The starting design was a 94-residue helical minibinder that sat with its second and fourth helices against the target, a bacterial (2Fe-2S)-binding protein.

Starting design: SEPLAKYREVFKDAPEAMRVFEMIDMMRTTLEFMANNRKEKGREPKKVRQLERLIKRLDRLVKELAAAPDSPKVIEAVRRRRRALHREAKRILA

Target: MRIKLTLNSKQQELDLNGNETLLEVIRDHLKLTGTKSSCDEAECGSCTVIINGRSALSCITMACDCDGASVETIEGLSSGDELHPIQQAFLDKGAVQCGFCTPGMIMSSKALLDNNPKPSHEEIKRSLDGNLCRCACYQKIFEAVDTAAKKMA

Computed backbone of the complex, before any changes:
Amino acid sequence: MRIKLTLNSKQQELDLNGNETLLEVIRDHLKLTGTKSSCDEAECGSCTVIINGRSALSCITMACDCDGASVETIEGLSSGDELHPIQQAFLDKGAVQCGFCTPGMIMSSKALLDNNPKPSHEEIKRSLDGNLCRCACYQKIFEAVDTAAKKMA
Amino acid sequence: SEPLAKYREVFKDAPEAMRVFEMIDMMRTTLEFMANNRKEKGREPKKVRQLERLIKRLDRLVKELAAAPDSPKVIEAVRRRRRALHREAKRILA
């Protein structure tokens, strides 16, 4: 089946078998490997992307259901040579260790800040409760999101 | 999602239960997105009804978690049942 979606602000046409996950399409068909595959059971949040302005788990989303949708991945955040303020803040605060949880954390944070540009500390913590960090660097992640929110305000 | 938003206050002092709740809520939101997309296009109404039933079962899991948010046994049981519902959703969508 053929679908059309917007991926990182660019229109894409995809030929699907009809059973592909959005994660498989992003990584394997489109070669966008910044979105990570980990648990594949909607448990860790490493596969988080933004669909129609809301965070979503790409590992459980059928690609065929994204027909006419707007999808954003980590690859779409930078513009030219500039990192997105969220990406820069993660680097500046050292909120990256193994890097496996980092794309999902950044995308969840972007969904938060797009919809709530001045979040409280509790709102930051809760927005990331669906993202597991095995390196336990949550405090640095929360500081990075807060820093990014202030720069983007 | 909006239907489950009230539970965030229930879990605010129960971090393990809160994490399980957020995984359920993200799964629910994702299933609802797919069900609504298929419904709007008139696609596979039998599968849409099956997904809507799964969404109701996720809502019941949140209620069970809220009844015992500090119980490690309940938390783990809810986590296991969420994973079982995820596998069922994959079969419906296949």

Along binder helix 2, Met18 and Glu22 rested on target Arg126 and Asp129, and Met23 lay against Ala42, Glu43 and Gly130. Binder Met26, Met27, Thr30, Phe33 and Met34 covered a mostly nonpolar target patch made of Ile51, Leu57, Ile60, Thr61 and Met62. Farther along, binder Asn37, Arg38 and Lys41 met target Asp65 and Asp67. From helix 4, Arg79, Arg82 and Arg83 faced the acidic target loop carrying Glu41 and Glu43, while His86 touched target Glu41 and Ile60, and Leu93 reached target Met62. All structures and binding outcomes here are a model's in silico predictions of the interface, and none was measured.

Trial 1 made the swap Arg19→Glu in binder helix 2, which came out behind the starting design in the prediction. The arginine had only grazed target Asp129, Asn131 and Tyr138, yet the glutamate variant could not be placed on the target with confidence. A negative charge near Asp129 may have been repelled, though there was no reliable structure to confirm it.

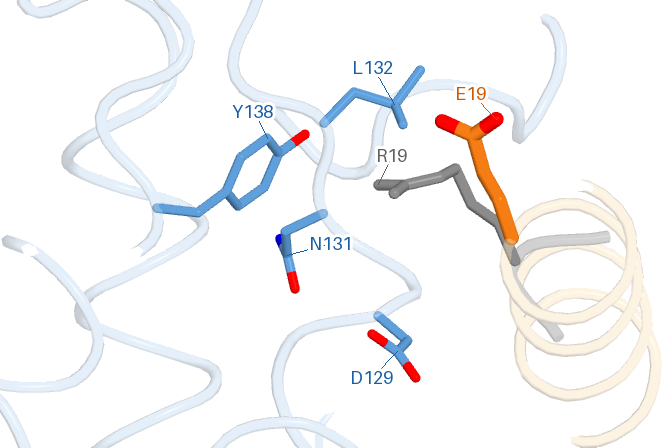
Arg19→Glu beside target Asp129, Asn131, Leu132 and Tyr138, with the old side chain in gray, the new one in orange and target residues in blue. The close-ups each come from a single predicted structure, whose polar contacts are dashed; the description keeps to bonds found in a majority of the models.

Trial 2 tried Arg19→Lys, and predicted affinity stayed about level. The lysine settled against target Asp129, and binder His86 picked up a contact with target Ala42, neither to any clear benefit. Taken with the glutamate result, this suggested that positive charge suited the position and that the exact side chain mattered less. The starting design remained the running best.

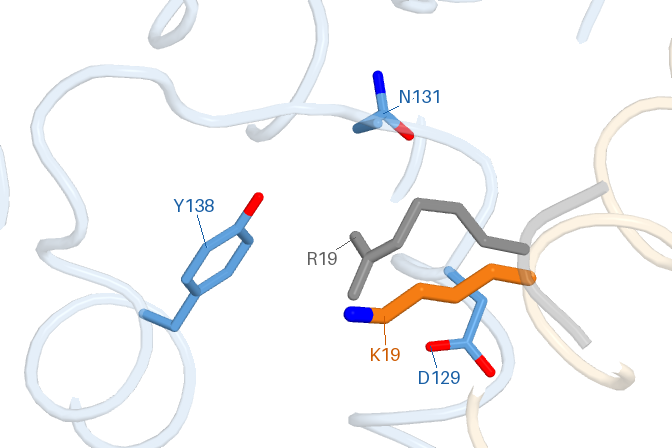
Arg19→Lys with target Asp129, Asn131 and Tyr138.

In trial 3, Arg79→Asp/Arg83→Val on helix 4 was predicted to weaken binding. Both arginines had formed salt bridges with target Glu43, and the variant had no dependable bound arrangement. Removing two positive charges and adding a negative one opposite an acidic loop was a plausible cause, but the two swaps' shares could not be separated.

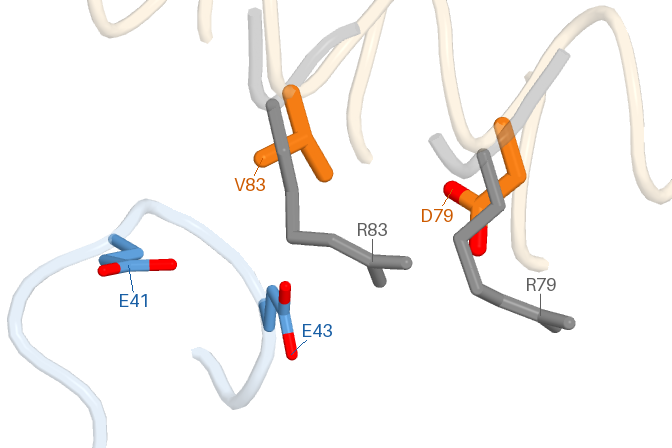
Arg79→Asp/Arg83→Val with target Glu41 and Glu43.

Trial 4 combined Arg19→Leu/Phe33→Tyr, and the modelled interaction got weaker. Binder Phe33 had lain against target Ile51 and Asp65, while Arg19 had skimmed the area around Asp129. The new complex was too uncertain to read. The tyrosine's hydroxyl may have been hard to accommodate, the lost charge at position 19 may have mattered, or both.

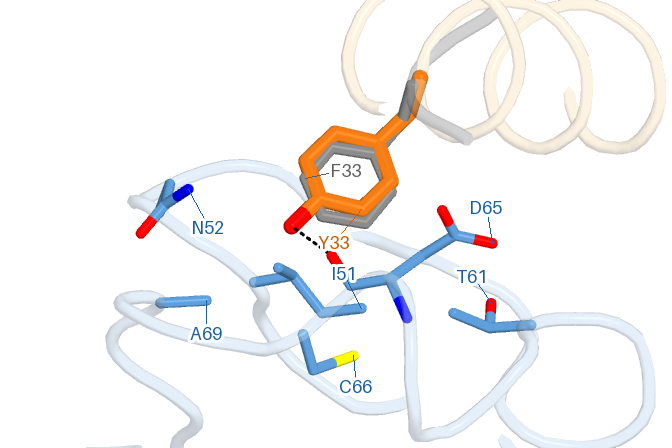
Phe33→Tyr among target Ile51, Asn52, Thr61, Asp65, Cys66 and Ala69.

Trial 5, Lys12→Arg in helix 1, made no real difference to the prediction. Either side chain only brushed target Arg126, so a swap that preserved the charge at the rim of the interface probably had little to alter. It was not kept.

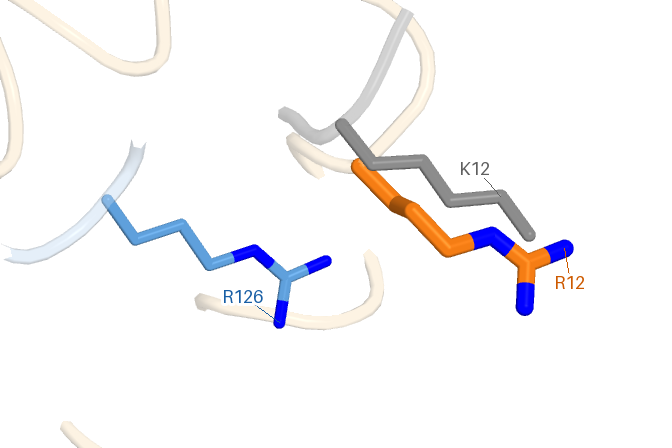
Lys12→Arg near target Arg126.

With Glu22→Met in trial 6, predicted binding was essentially unchanged. The binder's glutamate had sat against target Asp129, placing two negative charges close together. Methionine preserved the contact without the charge, which suggested that relieving this repulsion was worth little alone. The starting design was still the running best.

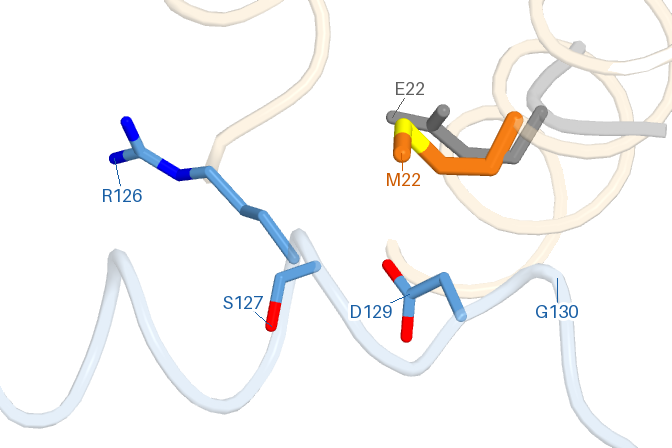
Glu22→Met with target Arg126, Ser127, Asp129 and Gly130.

Trial 7 paired Glu22→Arg/Asn37→Asp, and predicted affinity fell steeply. Binder Asn37 had hydrogen-bonded to the backbone of target Asp65, and no trustworthy pose emerged after the swaps. Aspartate lacks asparagine's side-chain hydrogen-bond donor and would have brought negative charge toward target Asp65 and Asp67. Arginine at 22 might have paired with target Asp129, but would also have been near Arg126, so either swap could have contributed.

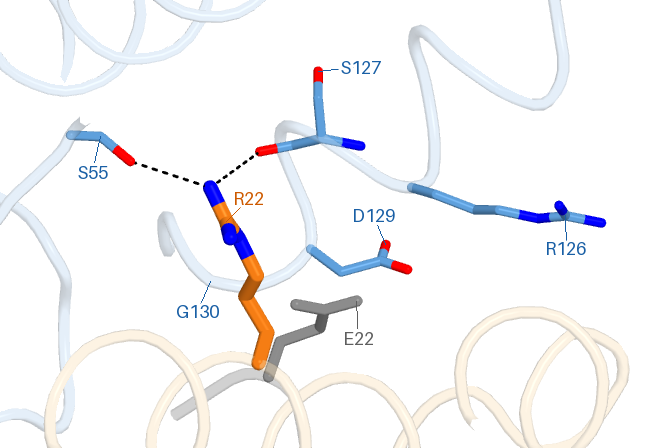
Glu22→Arg with target Ser55, Arg126, Ser127, Asp129 and Gly130.

Thr30→Tyr, the single swap of trial 8, came out far behind in the prediction. In the middle of helix 2, the threonine had nestled against target Ile60 and Thr61. With tyrosine there, the model found no convincing way to seat the binder. The likeliest reading was that the two surfaces met too closely to admit an aromatic ring.

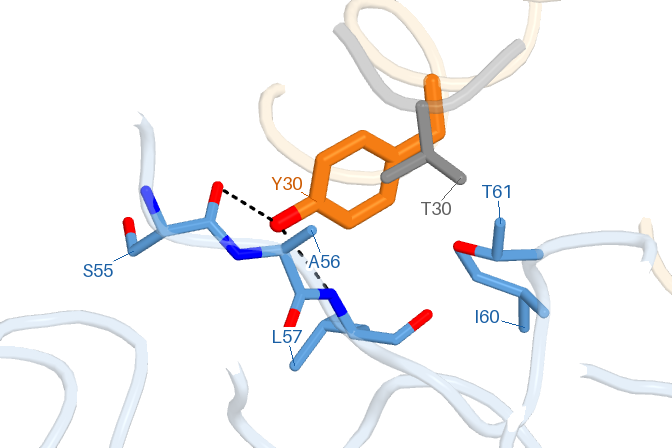
Thr30→Tyr facing target Ser55, Ala56, Leu57, Ile60 and Thr61.

Trial 9 made the swap His86→Leu on helix 4, which was predicted to strengthen binding greatly. Leucine touched the same target residues as histidine had, Glu41 and Ile60, so the contacts alone did not explain the gain. A nonpolar side chain may have fitted better against Ile60 and the aliphatic part of Glu41, without the cost of burying a polar ring. Leucine also favors a helix. This variant became the running best.

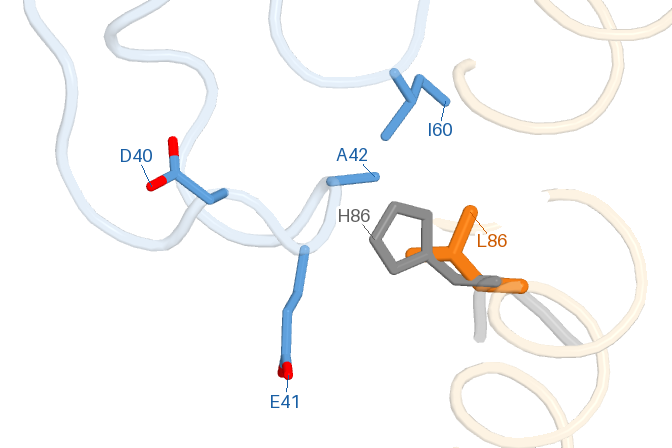
His86→Leu with target Asp40, Glu41, Ala42 and Ile60.

Trial 10 added Met34→Phe/Arg38→Ala to the Leu86 design, and the modelled interaction got much weaker. Binder Met34 had lain across target Thr61, Met62 and Asp65, and Arg38 had formed a salt bridge with Asp65. The variant's position on the target was left unresolved. Alanine could not supply that bridge, and a rigid ring may have fitted poorly in place of flexible methionine, but neither swap was tested alone.

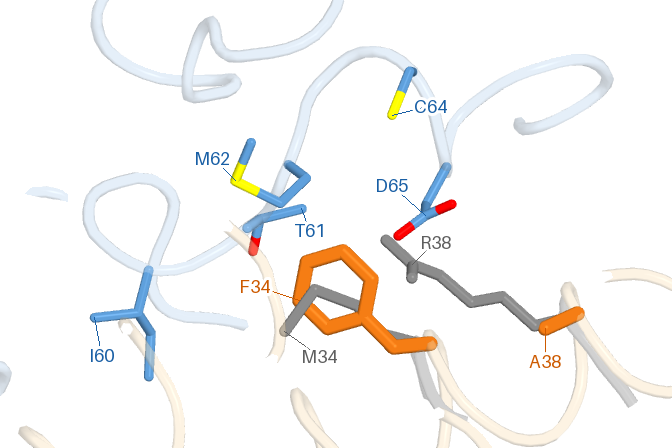
Met34→Phe/Arg38→Ala with target Ile60, Thr61, Met62, Cys64 and Asp65.

In trial 11, Arg83→His left predicted affinity about where it was. The salt bridge to target Glu43 gave way to a hydrogen bond and close contact with Glu41 on the same loop, perhaps an even trade. Arginine was apparently not required at binder position 83, at least with Leu86 present, but the swap was not carried forward.

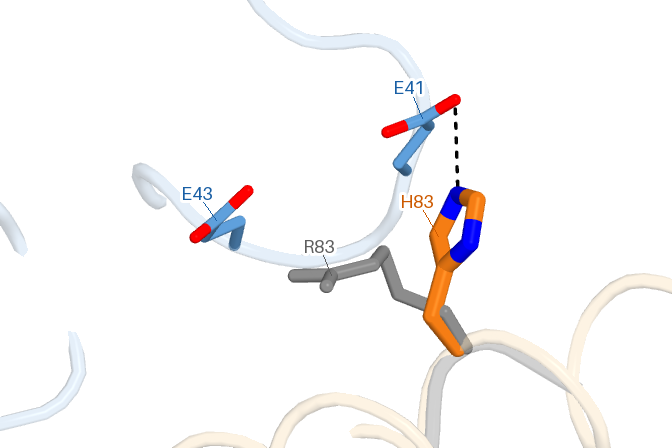
Arg83→His beside target Glu41 and Glu43.

Trial 12 paired Glu22→Thr/Asn37→Arg and came out ahead of the running best in the prediction. Threonine stayed in contact with target Asp129 without a like charge. Arginine retained the contact and backbone hydrogen bond with target Asp65, and also reached the backbone of Asp67. A long, positive hydrogen-bond donor plausibly suited this acidic stretch, and the neutral result for Glu22→Met hinted that position 37 mattered more, although no variant isolated it. Both swaps joined Leu86 in the running best.

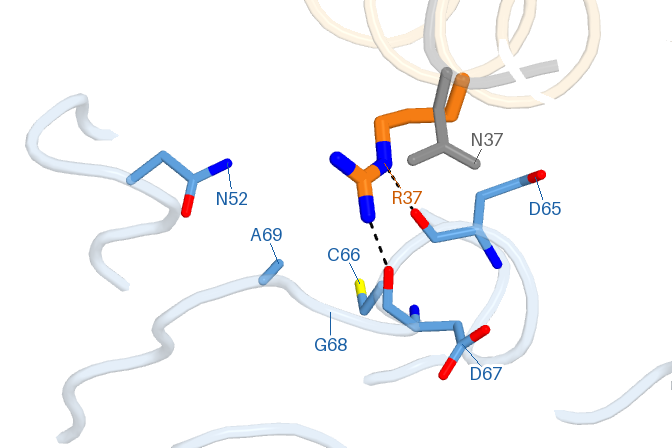
Asn37→Arg with target Asn52, Asp65, Cys66, Asp67, Gly68 and Ala69.

With Arg38→His/Arg82→Ala in trial 13, predicted affinity fell sharply. Histidine offered target Asp65 a hydrogen bond in place of a salt bridge. Binder Arg82 had bonded to the backbone of target Glu41 and paired with Glu43, whereas alanine made no lasting contact. New contacts from binder Arg8 to target Arg126, and from binder Met23 and Met27 to target Ala42, did not compensate. Losing charge pairs at both acidic sites together probably accounted for the drop.

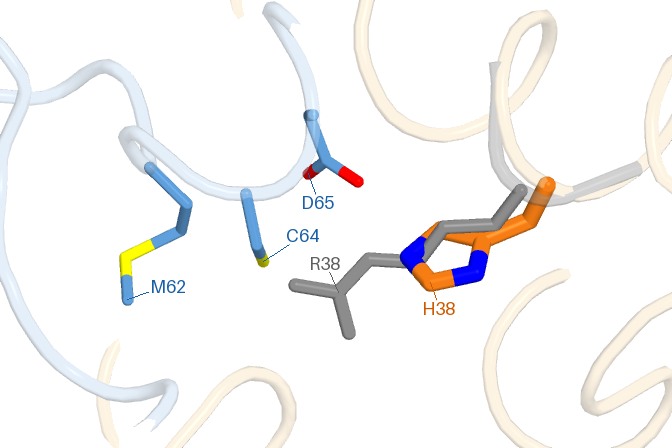
Arg38→His with target Met62, Cys64 and Asp65.

Trial 14, Met26→Tyr, was roughly even with the running best in the prediction. Tyrosine kept the contacts with target Leu57 and Gly130 and added a hydrogen bond to Ser55, which may only have repaid the cost of taking its hydroxyl out of water. Binder position 26 seemed to have room for a ring, unlike position 30. Methionine was retained.

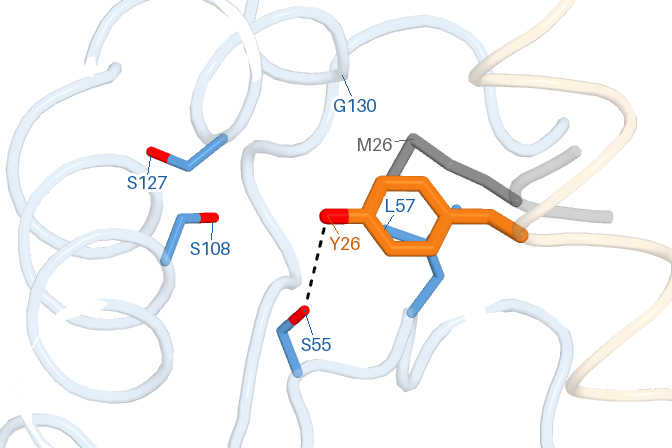
Met26→Tyr with target Ser55, Leu57, Ser108, Ser127 and Gly130.

Trial 15 combined Arg37→Pro/Lys90→Arg, which was predicted to weaken binding severely. At binder position 90, arginine kept lysine's hydrogen bond to the backbone of target Asp40. Proline, however, lost the backbone bonds to target Asp65 and Asp67 and scarcely reached Asp65. Neighboring Arg38 lost its contact and salt bridge with Asp65 and leaned on target Asn52 instead, while binder Arg8 gained a contact with target Arg126. Proline distorting helix 2 was the likelier cause, though the swaps were not separated. Neither was kept.

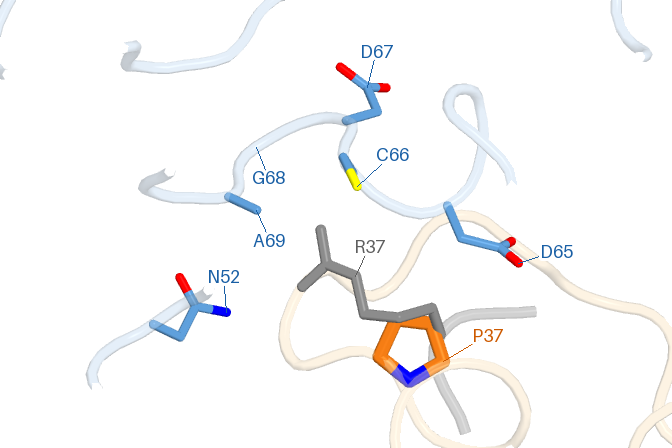
Arg37→Pro with target Asn52, Asp65, Cys66, Asp67, Gly68 and Ala69.

The overall best was the design from trial 12, carrying Glu22→Thr/Asn37→Arg/His86→Leu. It came out far ahead of the start in the prediction, with a confidently modelled interface.

Final design: SEPLAKYREVFKDAPEAMRVFTMIDMMRTTLEFMANRRKEKGREPKKVRQLERLIKRLDRLVKELAAAPDSPKVIEAVRRRRRALLREAKRILA

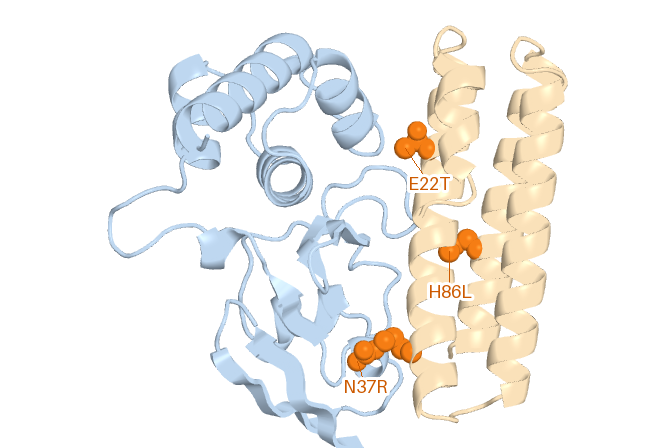
The final complex, with the target in pale blue, the binder in pale orange and the side chains of Glu22→Thr/Asn37→Arg/His86→Leu as orange spheres.

Against this target, the predictions favored a snug, mostly nonpolar center flanked by positive charge. Binder Met26, Thr30, Phe33, Met34, Leu86 and Leu93 covered the target patch around Ile51, Leu57, Ile60 and Met62. Leucine at 86 gave the clearest single gain, position 30 appeared to need a small side chain, and position 26 tolerated an aromatic one. Long basic side chains suited the flanks: binder Arg37, Arg38, Lys41 and Arg43 met target Asp65 and Asp67, while binder Arg19, Arg82 and Lys90 engaged the target loop from Asp40 to Glu43. An uncharged residue was acceptable at binder position 22, as was histidine at 83. The things to avoid, several inferred only from paired swaps, were bulk at 30, proline within helix 2, new acidic residues at 19, 37 or 79, and loss of the salt bridges from 38 and 82.